Client: The target is a putative glutamate 5-kinase from an unclassified Paenibacillus, possibly just one domain of it.

Target sequence: MKKQWVSFHSQPQGSITVDEGAETALLTGGKSLLPAGIRGSEGDYHPGDVVEVRNLHQETIGRGVVNYAAWQVQAAAGLSSDEVRQRLDVSRIEVIHRDEWVPM

Starting nanobody: QVQLQESGGGLVQAGGSLRLSCAASGRTSSIFAIGWFRKAPGKEREFVAAIDLSSGSEYYADSVKGRFAFSRDNAKNTVYLQMNSLKPEDTAVYYCVAYLRRPYYSPDGRGEDYWGQGTQVTVSS

Where is the site?

Consultant: It spans the target's helical W71, Q74, A75, E83 and R87, plus loop residues such as D44, H46 and L88. Numbering runs sequentially along each chain, with no antibody scheme. All structures and outcomes here are computed predictions, not assay measurements. Each mutant is compared with the template, the best nanobody so far.

Client: Is the mutant with D52E, Y99L and Y104H worse at binding than the template?

Consultant: Yes, it is predicted to be far worse, with no reliable pose. In the template, CDR2's D52 lies against target W71, CDR3's Y99 contacts target W71, A75, R87 and L88, and Y104 hydrogen-bonds to target Q58. No single swap can be blamed.

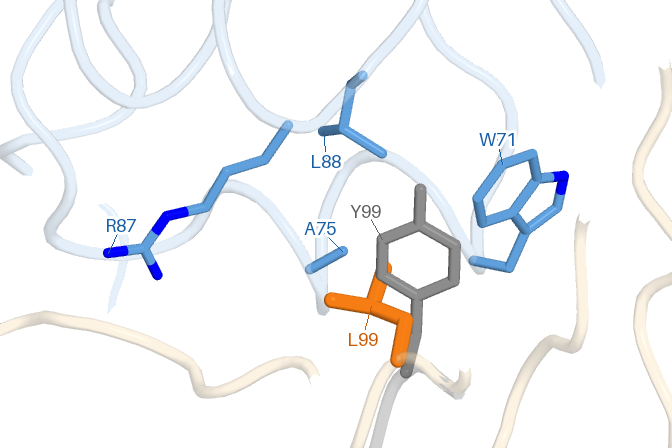
Y99L, overlaid on the template's pose near target W71, A75, R87 and L88, with the old side chain gray, the new orange and target residues blue. Here and below, any dashes link polar atoms that lie close in one sampled model; the discussion ignores those that don't recur across predictions.

Client: Do F32W, D52S and G111A together strengthen or weaken the complex?

Consultant: They weaken the predicted complex and leave its pose uncertain. CDR1's F32 rests on target W71, Q74 and A75, while CDR3's G111 makes a backbone hydrogen bond with target A77. Extra bulk could disturb either, but the effects are inseparable.

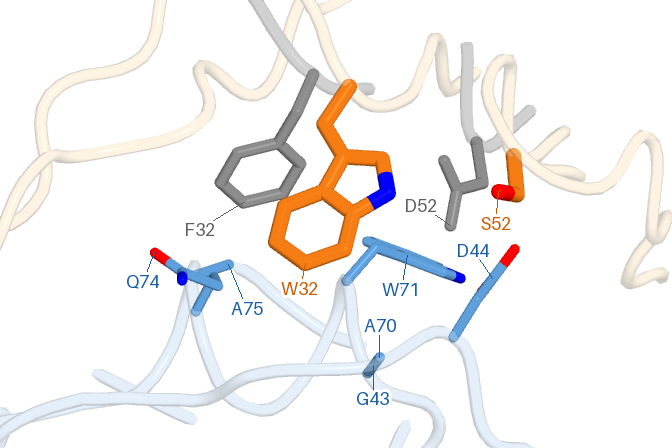
F32W and D52S with target D44, W71, Q74 and A75.

Client: Might D52L make a weaker binder?

Consultant: Yes, a weaker one is predicted. Leucine removes a negative charge near target D44, which sounds helpful, yet no dependable pose emerges. Aspartate's fit against target W71 may matter more than the repulsion.

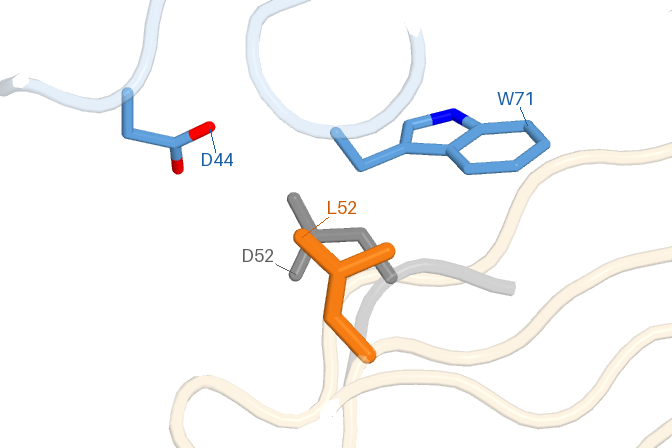
D52L beside target D44 and W71.

Client: Is R110Y worse than the template?

Consultant: Yes, it is modelled as worse, with an unresolved pose. CDR3's R110 forms a salt bridge with target E83, which neutral tyrosine cannot reproduce.

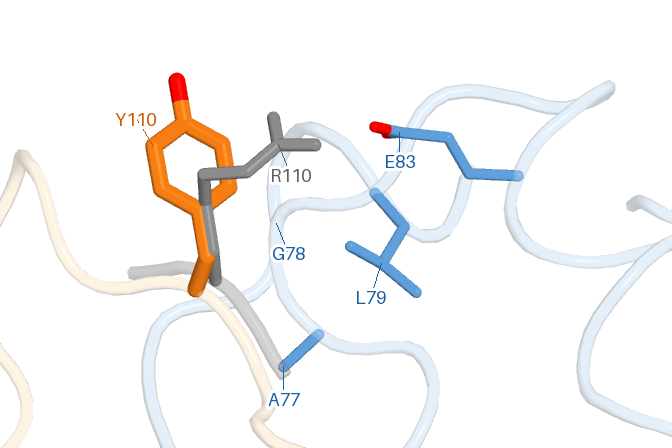
R110Y near target G78, L79 and E83.

Client: Does A33F strengthen or weaken the complex?

Consultant: It greatly weakens the predicted complex, which has no trustworthy pose. CDR1's small A33 sits directly against target W71, probably leaving no room for a ring.

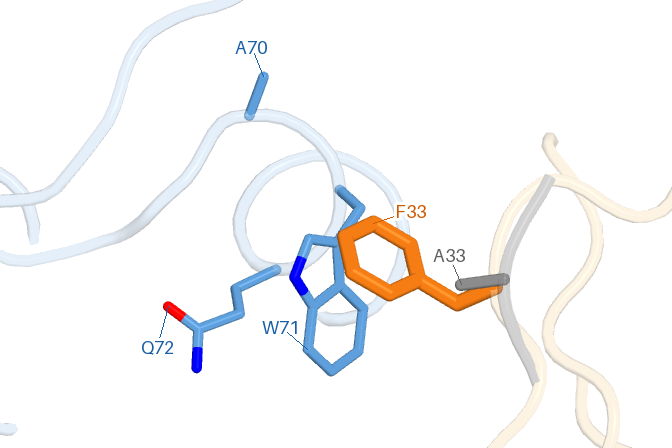
A33F, overlaid on the template's pose, near target A70, W71 and Q72.

Client: Could you tell me whether D52S alone weakens binding?

Consultant: Yes, severely, in the prediction, and the pose is unclear. Neither small, polar serine nor greasy leucine replaces aspartate beside target W71. The contacts don't explain why serine costs less alongside F32W and G111A.

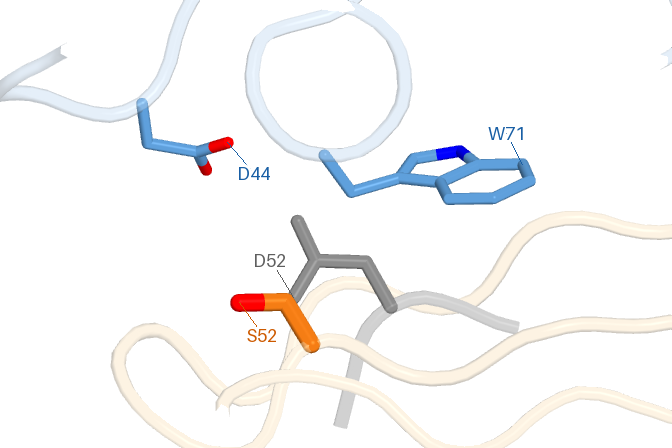
D52S beside target D44 and W71.

Client: Is Y99F a worse binder?

Consultant: Yes, far worse by prediction, with no settled pose. Phenylalanine keeps the ring but lacks the hydroxyl that bonds to target R87's backbone, suggesting that this bond is an anchor.

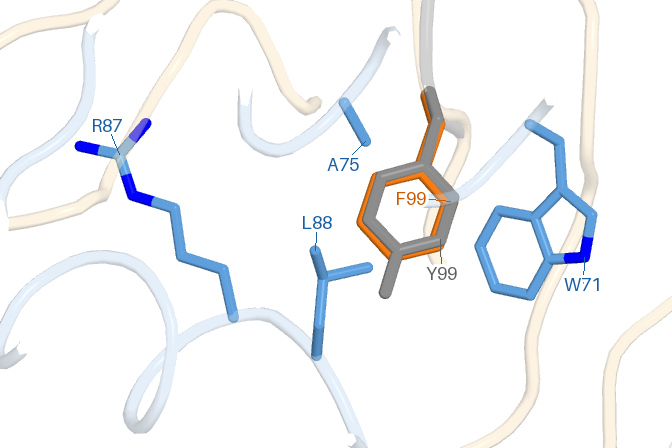
Y99F, overlaid on the template's pose, among target W71, A75, R87 and L88.

Client: Do Y99I, S106N and R110Y strengthen or weaken the complex?

Consultant: They weaken it sharply in the model, and no convincing pose remains. The binder gives up Y99's ring and hydroxyl along with the charge that pairs with target E83. CDR3's S106 only grazes target R39, and its share is unknown.

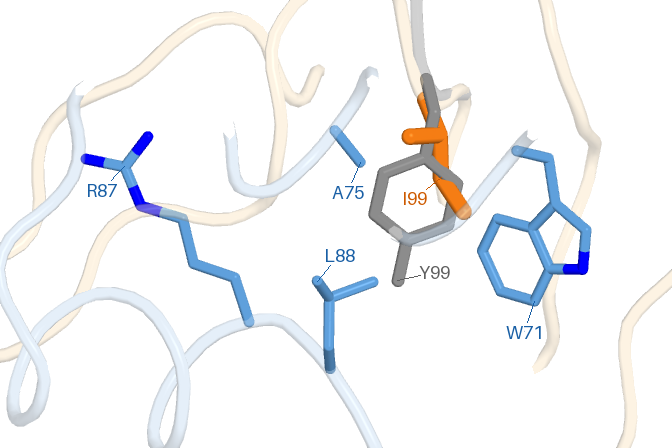
Y99I, overlaid on the template's pose, among target W71, A75, R87 and L88.

Client: Would A33S, Y105I and R110S make a weaker binder?

Consultant: Yes, much weaker as computed, with the pose in doubt. Serine puts a polar group against target W71, and CDR3's Y105 only brushes target L56. Losing the salt bridge to target E83 plausibly contributes, though nothing is isolated.

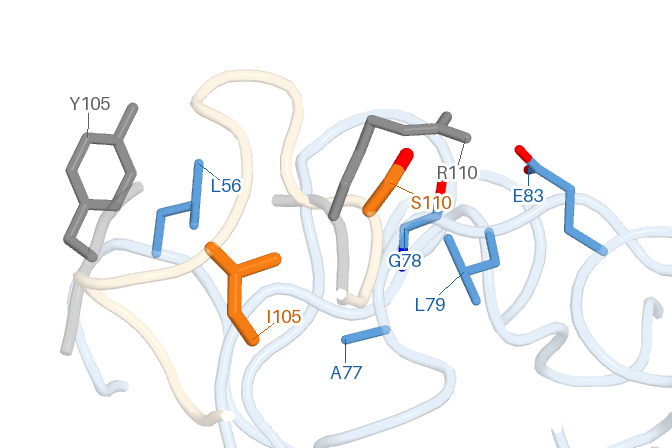
R110S and Y105I, overlaid on the template's pose, with target L56, L79 and E83.

Client: Is D113N worse than the template?

Consultant: Yes, it is predicted to be far worse, without a credible pose. CDR3's D113 forms a salt bridge with target R87. Asparagine is similar in shape but neutral, so the charge appears to count.

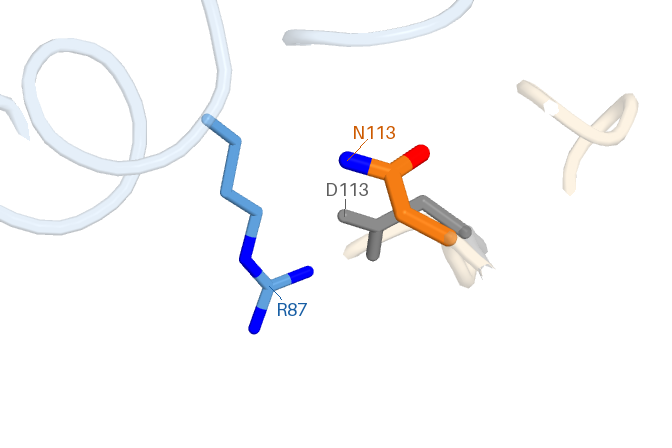
D113N, overlaid on the template's pose, beside target R87.

Client: Does G111S strengthen or weaken the complex?

Consultant: It strengthens the predicted complex and becomes the template. In place of glycine's backbone bond to target A77, serine nestles against target A75, hydrogen-bonds to its backbone and bonds twice to target R87. A small hydroxyl seems well suited to these polar partners. Binder Y59 also gains contact with target H46.

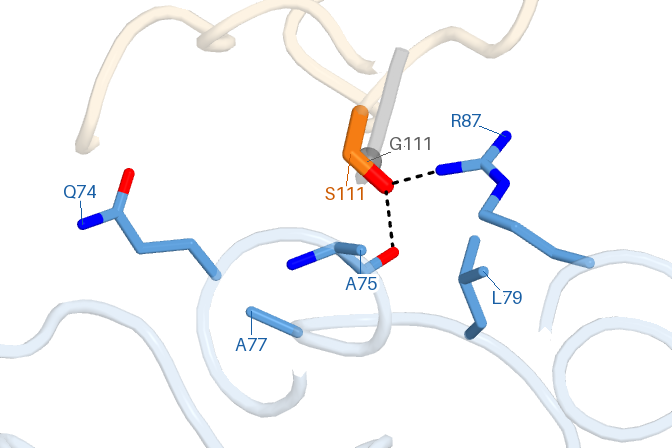
G111S among target Q74, A75, A77 and R87.

Client: I wonder whether S55F, S57G and G109R make a weaker binder.

Consultant: Not weaker; stronger, the model says, so all three carry forward. In CDR2, F55 lies against target G43 and D44, where serine just skimmed D44, while G57 gives up faint contacts with target D44 and H46. CDR3's R109 lightly touches target R39 and A77, where glycine had no lasting contact. The ring may help, but credit stays with the group.

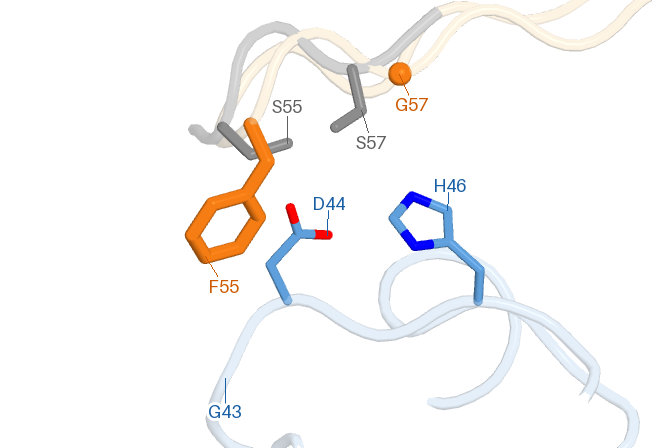
S55F and S57G near target G43, D44 and H46.

Client: Is Y99W worse at binding?

Consultant: Yes, far worse in the prediction. Tryptophan keeps target W71 and A75 but loses R87 and L88, including the backbone bond. The pose shifts and binder F47 meets target W71, suggesting that the larger ring doesn't fit.

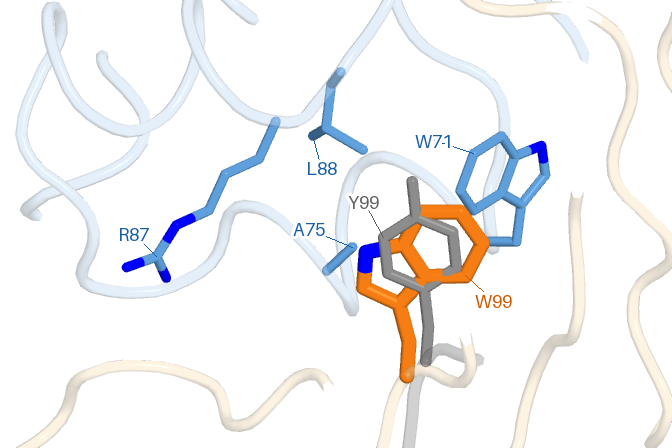
Y99W with target W71, A75, R87 and L88.

Client: Does F55L strengthen or weaken the complex?

Consultant: It weakens the modelled complex substantially. Leucine retains target D44 but loses G43, and a new contact between binder F37 and target R87 doesn't compensate. A flat ring probably covers the exposed glycine better.

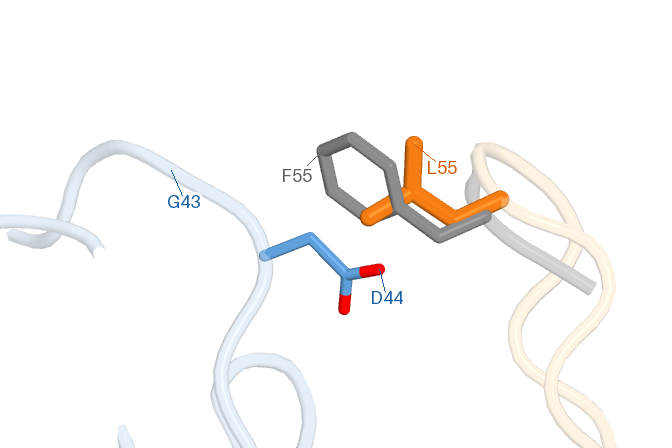
F55L beside target G43 and D44.

Client: Might L100V weaken binding?

Consultant: No, binding is predicted to strengthen, and valine joins the template. Neither residue at this CDR3 position consistently touches the target, so contacts don't explain the gain.

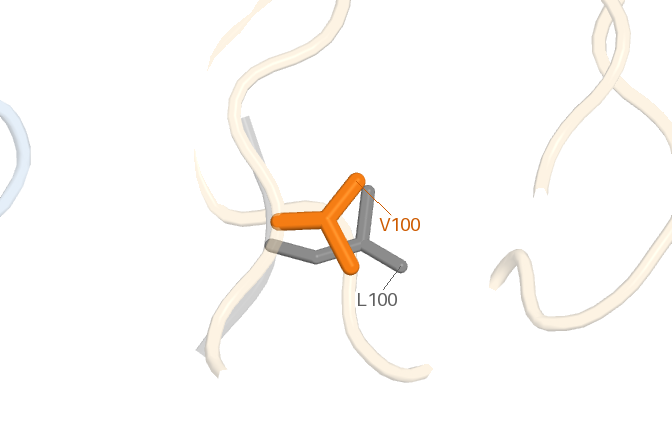
L100V, with no target residue close enough to draw.

Client: Is Y99H worse than the template?

Consultant: Yes, it is computed to be far worse, with no clear pose. Shorter histidine probably cannot lie against target W71 and still reach target R87's backbone. Every replacement tried lacks tyrosine's combination of ring and precisely placed hydroxyl.

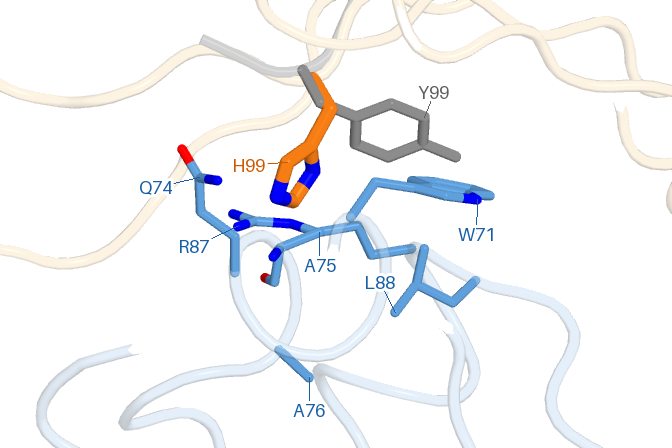
Y99H, overlaid on the template's pose, among target W71, A75, R87 and L88.

Client: Does F55E strengthen or weaken the complex?

Consultant: It weakens the predicted complex. Glutamate loses target G43 and brings a like charge close to target D44, while binder Y59 loses its hydrogen bond to target H46. Since neutral leucine fares worse still, the missing ring may matter more than the charge.

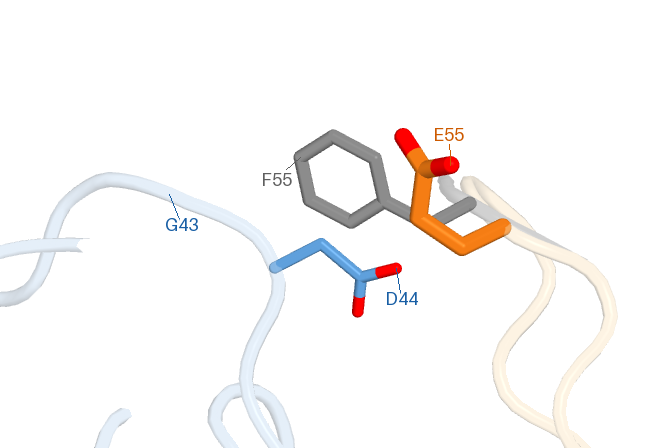
F55E beside target G43 and D44.

Client: Could you tell me whether R109G makes a weaker binder?

Consultant: Not weaker; stronger, according to the prediction, so it is kept. By now arginine holds no persistent contact, whereas the restored glycine grazes target I38, R39 and A77. Binder D108 gains a backbone hydrogen bond to target R39, perhaps through added flexibility, although S111 loses its bond to target A75.

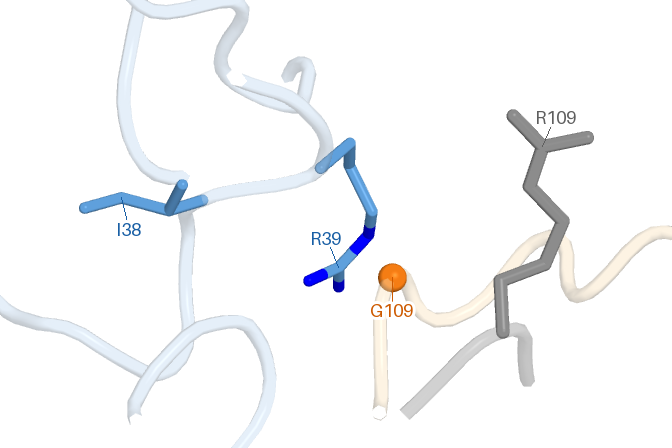
R109G near target I38 and R39.

Client: Which design is best overall?

Consultant: That one, which carries S55F, S57G, L100V and G111S. It is predicted to bind far better than the start, with a confidently modelled interface.

Final sequence: QVQLQESGGGLVQAGGSLRLSCAASGRTSSIFAIGWFRKAPGKEREFVAAIDLSFGGEYYADSVKGRFAFSRDNAKNTVYLQMNSLKPEDTAVYYCVAYVRRPYYSPDGRSEDYWGQGTQVTVSS

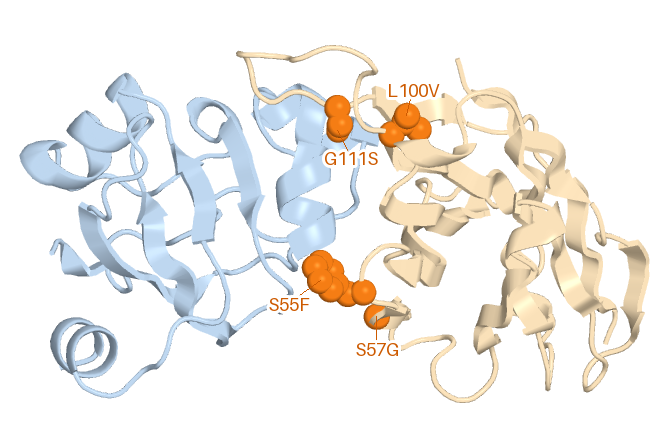
The final complex, with the target pale blue, the binder pale orange and side chains that differ from the start as orange spheres.

Client: What does this target want from a binder?

Consultant: The predictions favor surrounding target W71 with binder A33, A50, D52, Y59 and Y99. Position 99 calls for tyrosine, whose hydroxyl reaches target R87's backbone, and 33 for something small. They also favor positive R110 opposite target E83, negative D113 opposite target R87, and a small, polar S111, which finally bonds to target R87 and the backbone of target Q74.

At the edges, they prefer an aromatic F55 over target G43 and D44, glycine at 109 and valine at 100. They argue against crowding target W71, removing either salt bridge, substituting Y99 or F55, or replacing D52 merely because it sits near a like charge.